Q: What surface of the target does this minibinder cover?

A: The target is a DUF930 domain-containing protein from Hyphomicrobiales. The binder covers its N-terminal segment and first helix, a strand and the loop after it, and a stretch near the C-terminus, mostly using its own second helix. Every structure and binding effect described here is computed, not measured.

Q: The target sequence is: MLKLSPETRLEQRCDARAMGAVGREHKGYKPDEFVAYAFADPVIRGSQIKAPGGAIRSGGKWYRLSYVCETSPDGLDVKSFAYQLGTEVPRSEWDEHYLVPR

The binder starts as: VLSIELGGYRFFLEPRGDGTVVLRFVPSSASSSSSSSAREIVFDEDIQKQIAEIPDKKLRRLVRQAFSFLFQRELRRL

Modelled complex:
């Protein structure tokens, strides 16, 4: 394991869970990128992260995604995860929010 | 070494020999500003402090997004 802070591990683990959850629960979605900082900064309290302004890419399109995620204290095991998949982000807004086309 | 171009910068993700992870970045016009303009953020236990020391709010967000993109891509390659 690389030397990462517990907060960095928490963020990375929860972001990965978001991609997995969307892929499992939404037919036709194959998420390949996620950013938690696109529309608002996430808020971290202890082992919980709330990401109200995230974005997820699937099929060459970006969609809004918010989540709440809690891990074990070391940031390795997700204990709870809930998300809301939102609307497609218009392509004209991608540059402003640093959403890569691929 | 993975890299991505984002927000007018090119970012590189580098693991170091001591196990730390470094995000290096230069302006996309680096050919005119070369390696002398390169900047580094070390993603370790002091990440919050290092990010807070960046005065530009847009650059702070950009650094976090670039790290997220590159680290997730690195994990996927394994």
């Amino acid at each position: 394991m690389l030397k990462l802070s517990p907060e960095t591990r928490l963020e990375q683990r929860c972001d990965a869970r978001a991609m997995g959850a969307v892929g499992r629960e939404h037919k036709g979605y194959k998420p390949d990128e996620f950013v938690a900082y696109a529309f608002a900064d996430p808020v971290i309290r202890g082992s919980q992260i709330k990401a109200p302004g995230g974005a997820i890419r699937s099929g060459g399109k970006w969609y809004r995604l918010s989540y709440v995620c809690e891990t074990s204290p070391d940031g390795l095991d997700v204990k709870s995860f809930a998300y809301q998949l939102g609307t497609e982000v218009p392509r004209s807004e991608w540059d402003e929010h640093y959403l890569v086309p691929r | 070494v993975l890299s991505i171009e984002l927000g007018g910068y090119r970012f590189f993700l580098e693991p170091r020999g001591d196990g730390t992870v470094v995000l290096r970045f230069v302006p996309s016009s680096a050919s005119s500003s070369s390696s002398s303009s390169a900047r580094e953020i070390v993603f370790d236990e002091d990440i919050q402090k290092q990010i807070a020391e960046i005065p530009d709010k847009k650059l702070r967000r950009l650094v976090r997004q670039a790290f997220s993109f590159l680290f997730q891509r690195e994990l996927r390659r394994l």

What happens with I47S+L62T+R73Y+R76I?

A: The design ranks far worse than the parent sequence, meaning the best binder so far. In the parent's second helix, L62 rests on target Y98, R73 forms a salt bridge with target E33, and R76 hydrogen-bonds to the backbone of target D32; I47 is peripheral. Removing both arginines beside an acidic patch may be costly, but there is no reliable pose to confirm it.

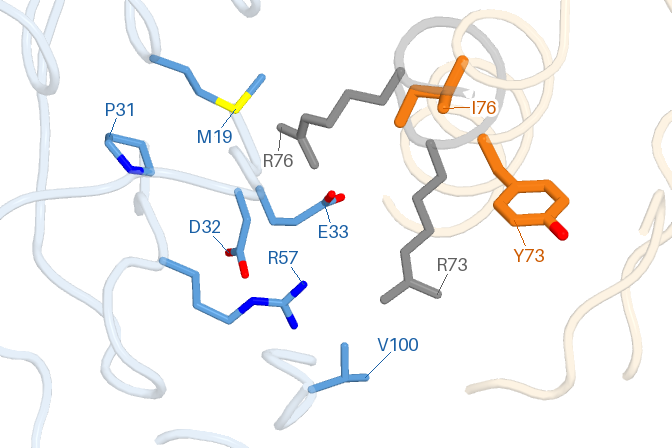
R73Y+R76I near target D32, E33 and R57, with old side chains gray, new ones orange and target residues blue. These views use one predicted model apiece and draw its polar contacts as dashes; the text counts only contacts that most of the models share.

Q: What about Q65N, in the second helix?

A: Computed binding is about level, so the parent stays. The shorter amide still touches target V35 and Y98 and bonds to the target H97 backbone. It gives up packing on target Y37 and a bond to the target Y98 backbone, apparently at little cost.

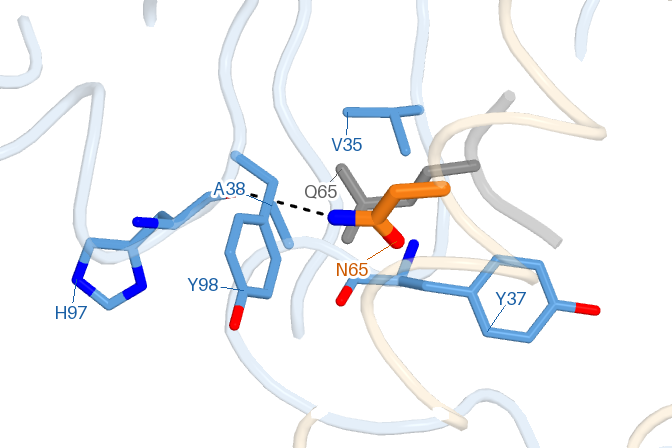
Q65N among target V35, Y37, H97 and Y98.

Q: And E45D+F69Y?

A: The modelled interface improves, and this becomes the parent sequence. Y69 sits against target E33, V35, W62 and V100 as phenylalanine does, but its hydroxyl also bonds to the backbone of target Y98 and V100. Loop position 45 only grazes the target either way, so the tyrosine is the likelier cause, though it is not isolated. Binder I4 loses its contact with target V100.

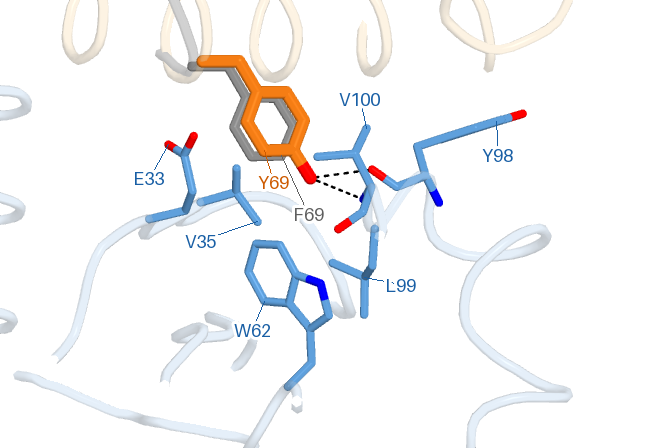
F69Y with target E33, V35, W62, Y98 and V100.

Q: How does F43L+R61H+L62M+Y69F fare?

A: It underperforms badly in silico and cannot be placed with confidence. It removes the new hydroxyl along with R61, which bridges to target D41 and bonds to the target Y37 backbone. Either loss could matter, and neither can be separated from the substitutions at peripheral F43 or at L62.

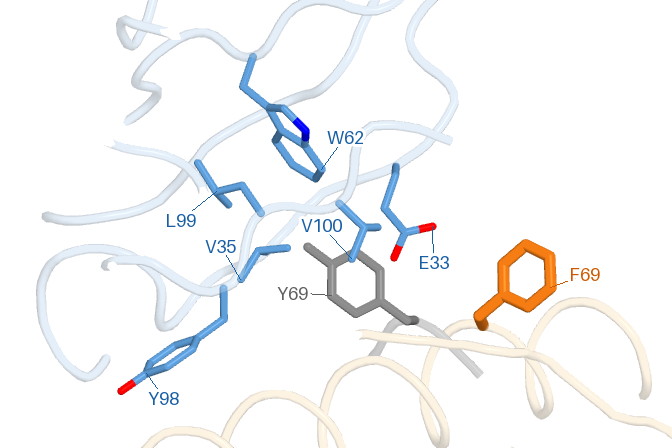
Y69F beside target W62, Y98 and V100.

Q: What does Q48K+L62F+F71L+R73V do?

A: Computed binding goes down sharply, leaving no trustworthy pose. In the parent, Q48 in the first helix hydrogen-bonds to target E7, L62 meets target Y98, F71 covers target L2, L4 and Q12, and R73 pairs with target E33. With so much disturbed together, the cause stays open.

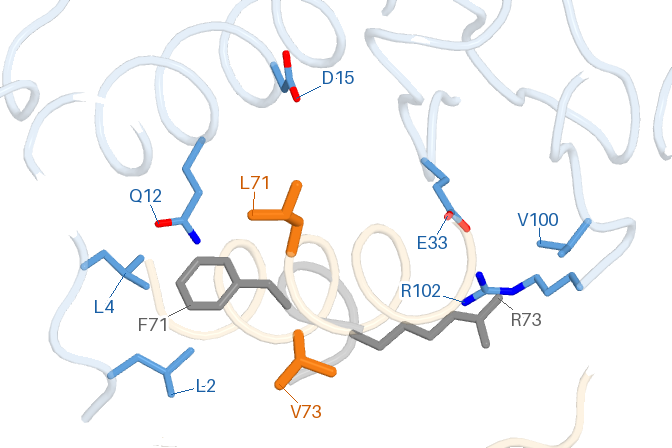
F71L+R73V with target L2, L4, Q12 and E33.

Q: And L62M alone?

A: This design outperforms the parent in silico and replaces it. Methionine lies against target Y98, as leucine does, while binder R61 now also reaches that ring and binder Q65 gains a bond to the target A38 backbone. The flexible, unbranched chain may let its neighbours settle more closely.

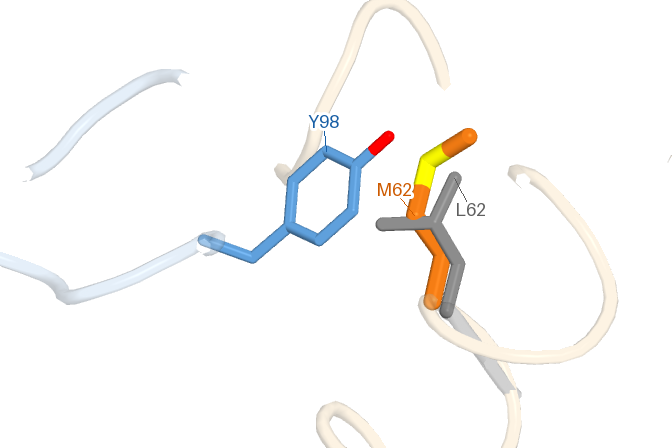
L62M beside target Y98.

Q: What comes of Y69M+Q72M?

A: The modelled interface deteriorates greatly. M69 keeps target E33 and V35 but loses the packing on target W62 and V100 and the tyrosine's backbone bonds. M72 trades a bond to the target F34 backbone for contact with target Q12, D15 and A16, and binder R64 loses its bond to target Y37. Nonpolar contact seems a poor replacement for these hydrogen bonds.

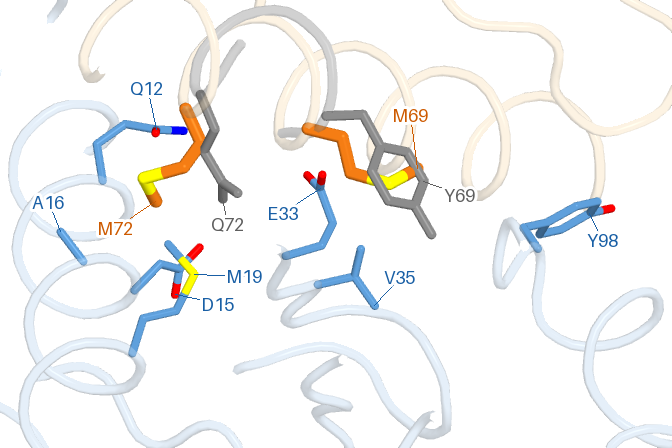
Y69M+Q72M with target Q12, D15, A16, E33 and V35.

Q: How about F71Y+R73K?

A: It ranks worse. Y71 retains target L4 and Q12 and adds target L2, whereas K73 loses the salt bridge to target E33 and finds no lasting partner. Arginine's reach and broad guanidinium group may matter beyond its charge, although a hydroxyl beside the target's leucines could also be unfavourable.

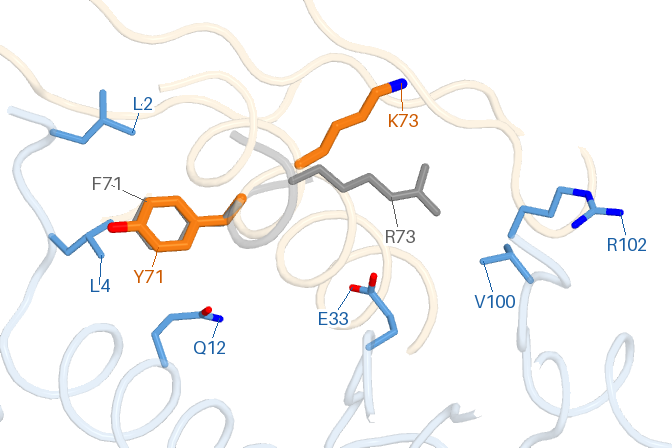
F71Y+R73K near target L2, L4, Q12 and E33.

Q: What is the result of D18N+F43W+R73I+R76E?

A: Computed binding goes far down, and no dependable complex emerges. Both parent arginines pair with target E33, so an isoleucine and an acid plausibly suit that patch poorly. The loop substitutions may contribute too: D18 has a backbone bond with target K3, and tryptophan adds bulk where F43 skims the target's N-terminal segment.

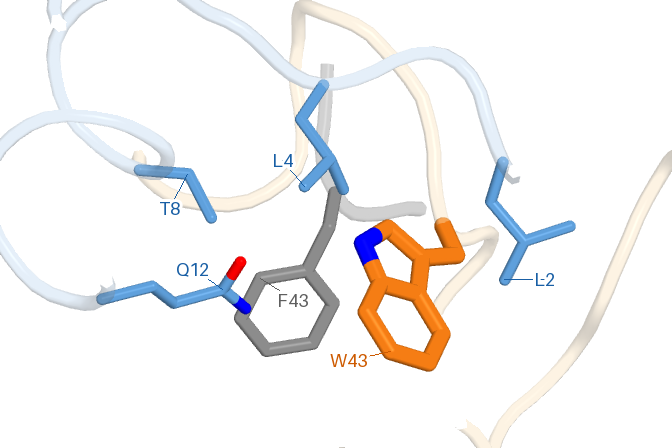
F43W near target L2, L4, T8 and Q12.

Q: And P15E+Q48D+Q50R+Y69Q?

A: The ranking hardly moves, and the parent is kept. Q69 lets go of target V100 but still meets target E33, V35 and W62 and bonds to the target Y98 backbone, so an amide may do part of tyrosine's job. D48 loses target E7, E15 on the second strand picks up target L2, and position 50 stays out of contact. Gains could be masking losses.

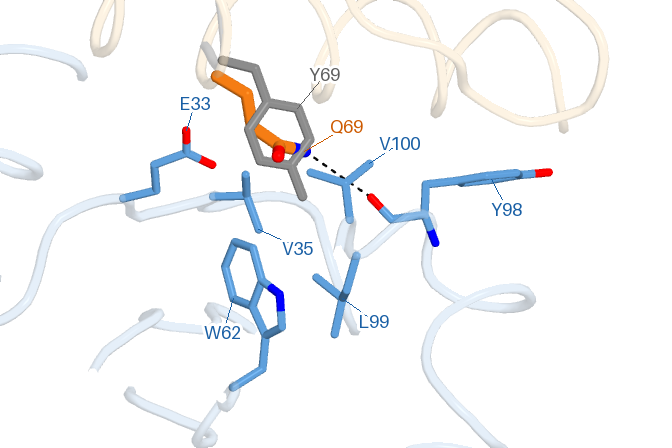
Y69Q among target E33, V35, W62 and Y98.

Q: Where does Q48E+M62L+Y69F+R73E land?

A: It ranks far worse. E48 faces target E7 and E73 faces target E33, so a hydrogen bond and a salt bridge give way to like-charge encounters. F69 keeps its packing without the hydroxyl's bonds, and L62, still on target Y98, reverses an earlier gain. Several penalties probably add up.

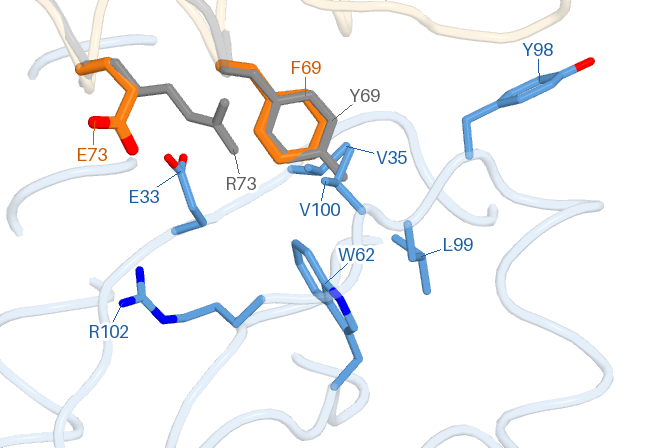
Y69F+R73E with target E33, W62, Y98 and V100.

Q: What about D44H+R61L?

A: The design underperforms by a wide margin in silico. L61 still touches target Y98 but loses target Y37 and the salt bridge to target D41. Loop position 44 remains marginal, yet binder D18 and G19 lose their backbone bonds to target K3. The missing arginine is a reasonable suspect, though the histidine may share the blame.

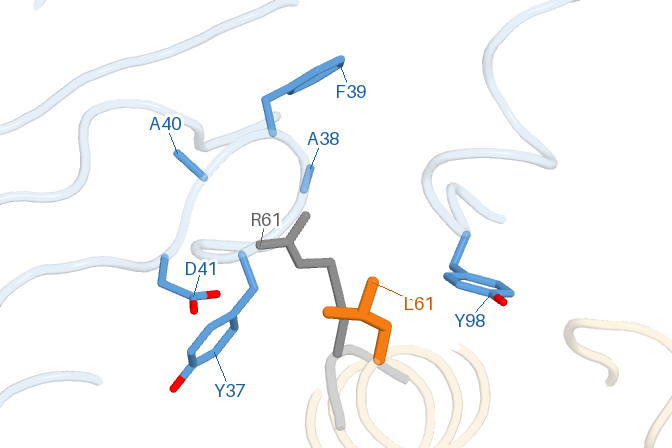
R61L near target Y37, D41 and Y98.

Q: How does Q72N+E74Y compare?

A: Computed binding goes up, and both substitutions enter the parent sequence. The shorter N72 exchanges a bond to the target F34 backbone for bonds to target E33 and the target D32 backbone. Y74 lays its ring on target L2, where glutamate has no stable contact. Either the polar fit or the added hydrophobic cover could be responsible.

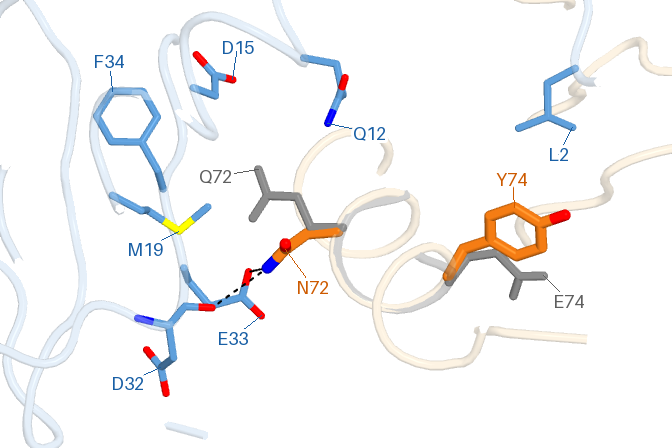
Q72N+E74Y with target L2, D32, E33 and F34.

Q: And S34D+Q65N?

A: The modelled interface is about as good as before, so neither is kept. Loop position 34 has no regular partner in either form. N65 stays against target V35 and Y37, bonding to the latter's backbone in place of the backbone of target A38, H97 and Y98. Binder R64 gains a salt bridge to target E7.

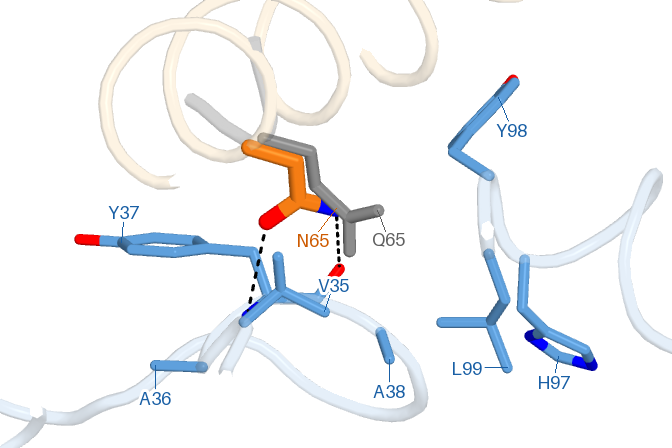
Q65N beside target V35, Y37, A38, H97 and Y98.

Q: What does Q65N do by itself on this parent?

A: It ranks about the same, and the parent stands. The amide again switches to the target Y37 backbone, while binder L6 and R61 lose touch with target Y98. This site seems to offer backbone partners for either amide length.

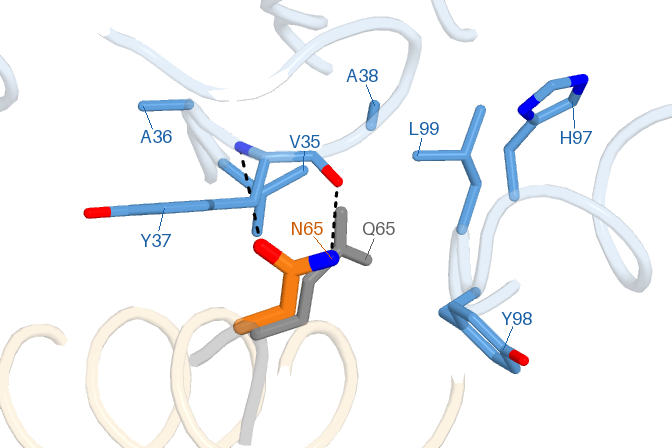
Q65N with target V35, Y37 and Y98.

Q: What happens with V21L+D44I+R64H+Y69H?

A: Computed binding holds steady, and nothing carries forward. H69 bonds to target E33 and the target Y98 backbone while touching target W62 and V100, again suggesting that a hydrogen-bonding side chain suits this pocket. H64 rests on target Y37 without arginine's bond, and L21 on the third strand keeps target L2 but not L4. In possible compensation, I44 meets target K3 and binder F43 pairs its backbone with that of target S5.

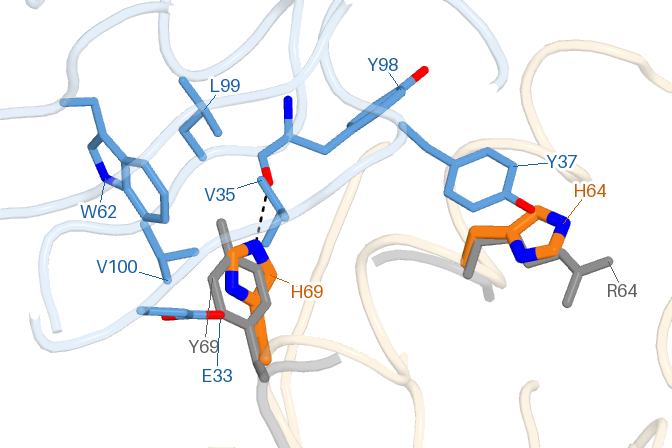
R64H+Y69H with target E33, Y37, W62 and Y98.

Q: And R61H+R64W?

A: The design ranks far worse, with no credible bound arrangement. Both parent arginines lie against target Y37 and hydrogen-bond to it, and R61 also pairs with target D41. Since the previous design tolerates histidine at 64, losing R61 or adding tryptophan's bulk seems likelier to hurt than losing R64 itself.

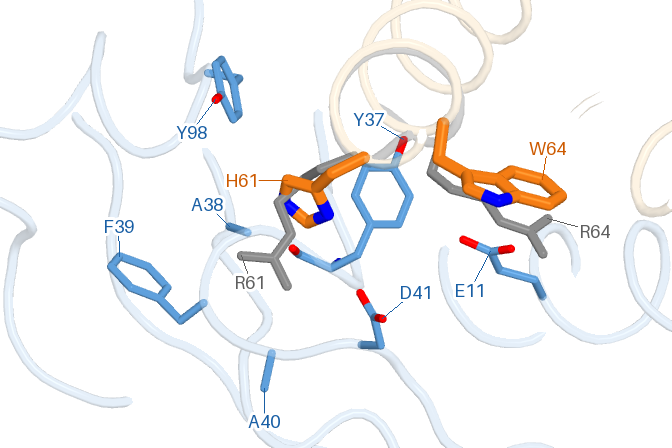
R61H+R64W near target E11, Y37 and D41.

Q: How does S31P+A38M+I47V+Q65N fare?

A: It outperforms in silico and becomes the parent sequence. The contacts do not explain why. Loop positions 31 and 38 make no lasting contact, position 47 only brushes the target, and N65 bonds to the target Y37 backbone just as it does when neutral alone. Binder I4 regains target V100, and binder R61 shifts from target Y37 and Y98 to target A40, keeping its salt bridge.

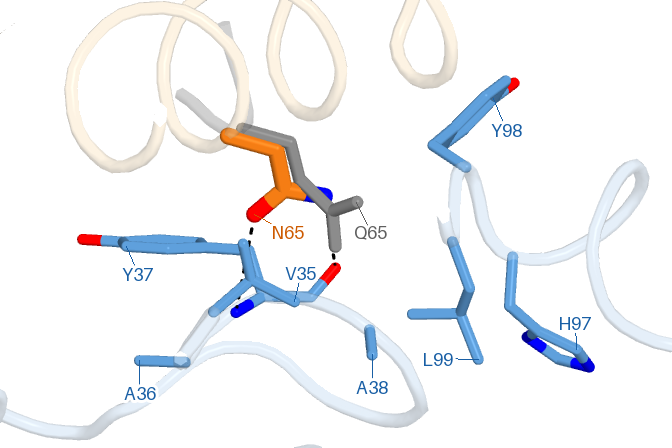
Q65N among target V35, Y37, A38 and Y98.

Q: What about F71A?

A: The modelled interface deteriorates. The phenyl ring spans target L2, L4 and Q12, whereas alanine scarcely reaches that glutamine. Binder P15 and Y74 pick up contact with target L2, but apparently cannot make up for the lost hydrophobic bulk.

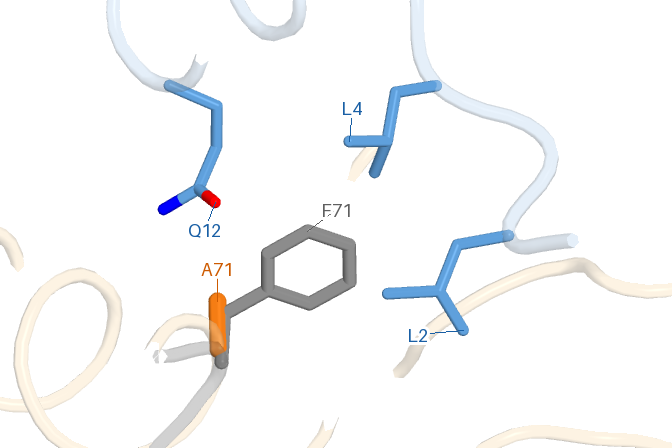
F71A beside target L2, L4 and Q12.

Q: Which design is best overall?

A: The one carrying S31P+A38M+E45D+I47V+L62M+Q65N+F69Y+Q72N+E74Y. It ranks far better than the start, and its interface is predicted with confidence.

Its sequence is: VLSIELGGYRFFLEPRGDGTVVLRFVPSSAPSSSSSSMREIVFDDDVQKQIAEIPDKKLRRMVRNAFSYLFNRYLRRL

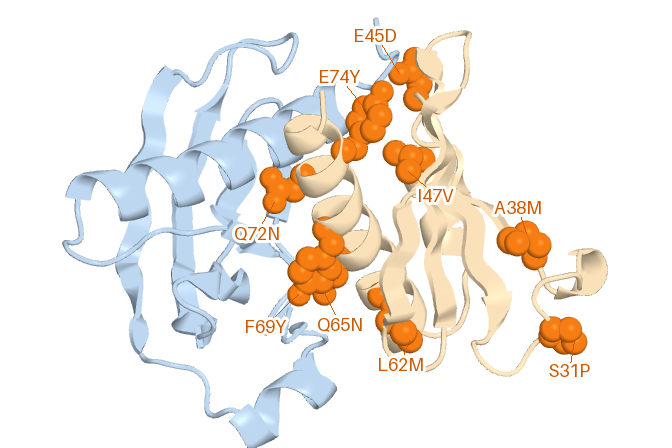
The whole final complex, with the target pale blue, the binder pale orange and side chains that differ from the start as orange spheres.

Q: What does this target want from a binder?

A: The predictions favor a helix with arginines toward both ends of its contact face, R61 for target D41 and R73 for target E33. Every design replacing either ranks worse, even with lysine at 73, though always alongside other substitutions. Between them, position 69 does best when it both packs near target W62 and bonds to the target Y98 backbone. Tyrosine does this, and glutamine and histidine are tolerated in combination.

Single substitutions support methionine over leucine at 62, against target Y98, and phenylalanine over alanine at 71, against target L2 and L4. Either amide serves at 65, and N72 and Y74 are favored as a pair. Around this core, R64 engages target Y37, R76 bonds to the target D32 backbone, and binder D18 and G19 hold target K3 through backbone bonds.

The predictions argue against acidic side chains facing target D32 and E33, a purely nonpolar residue at 69, and a small one at 71.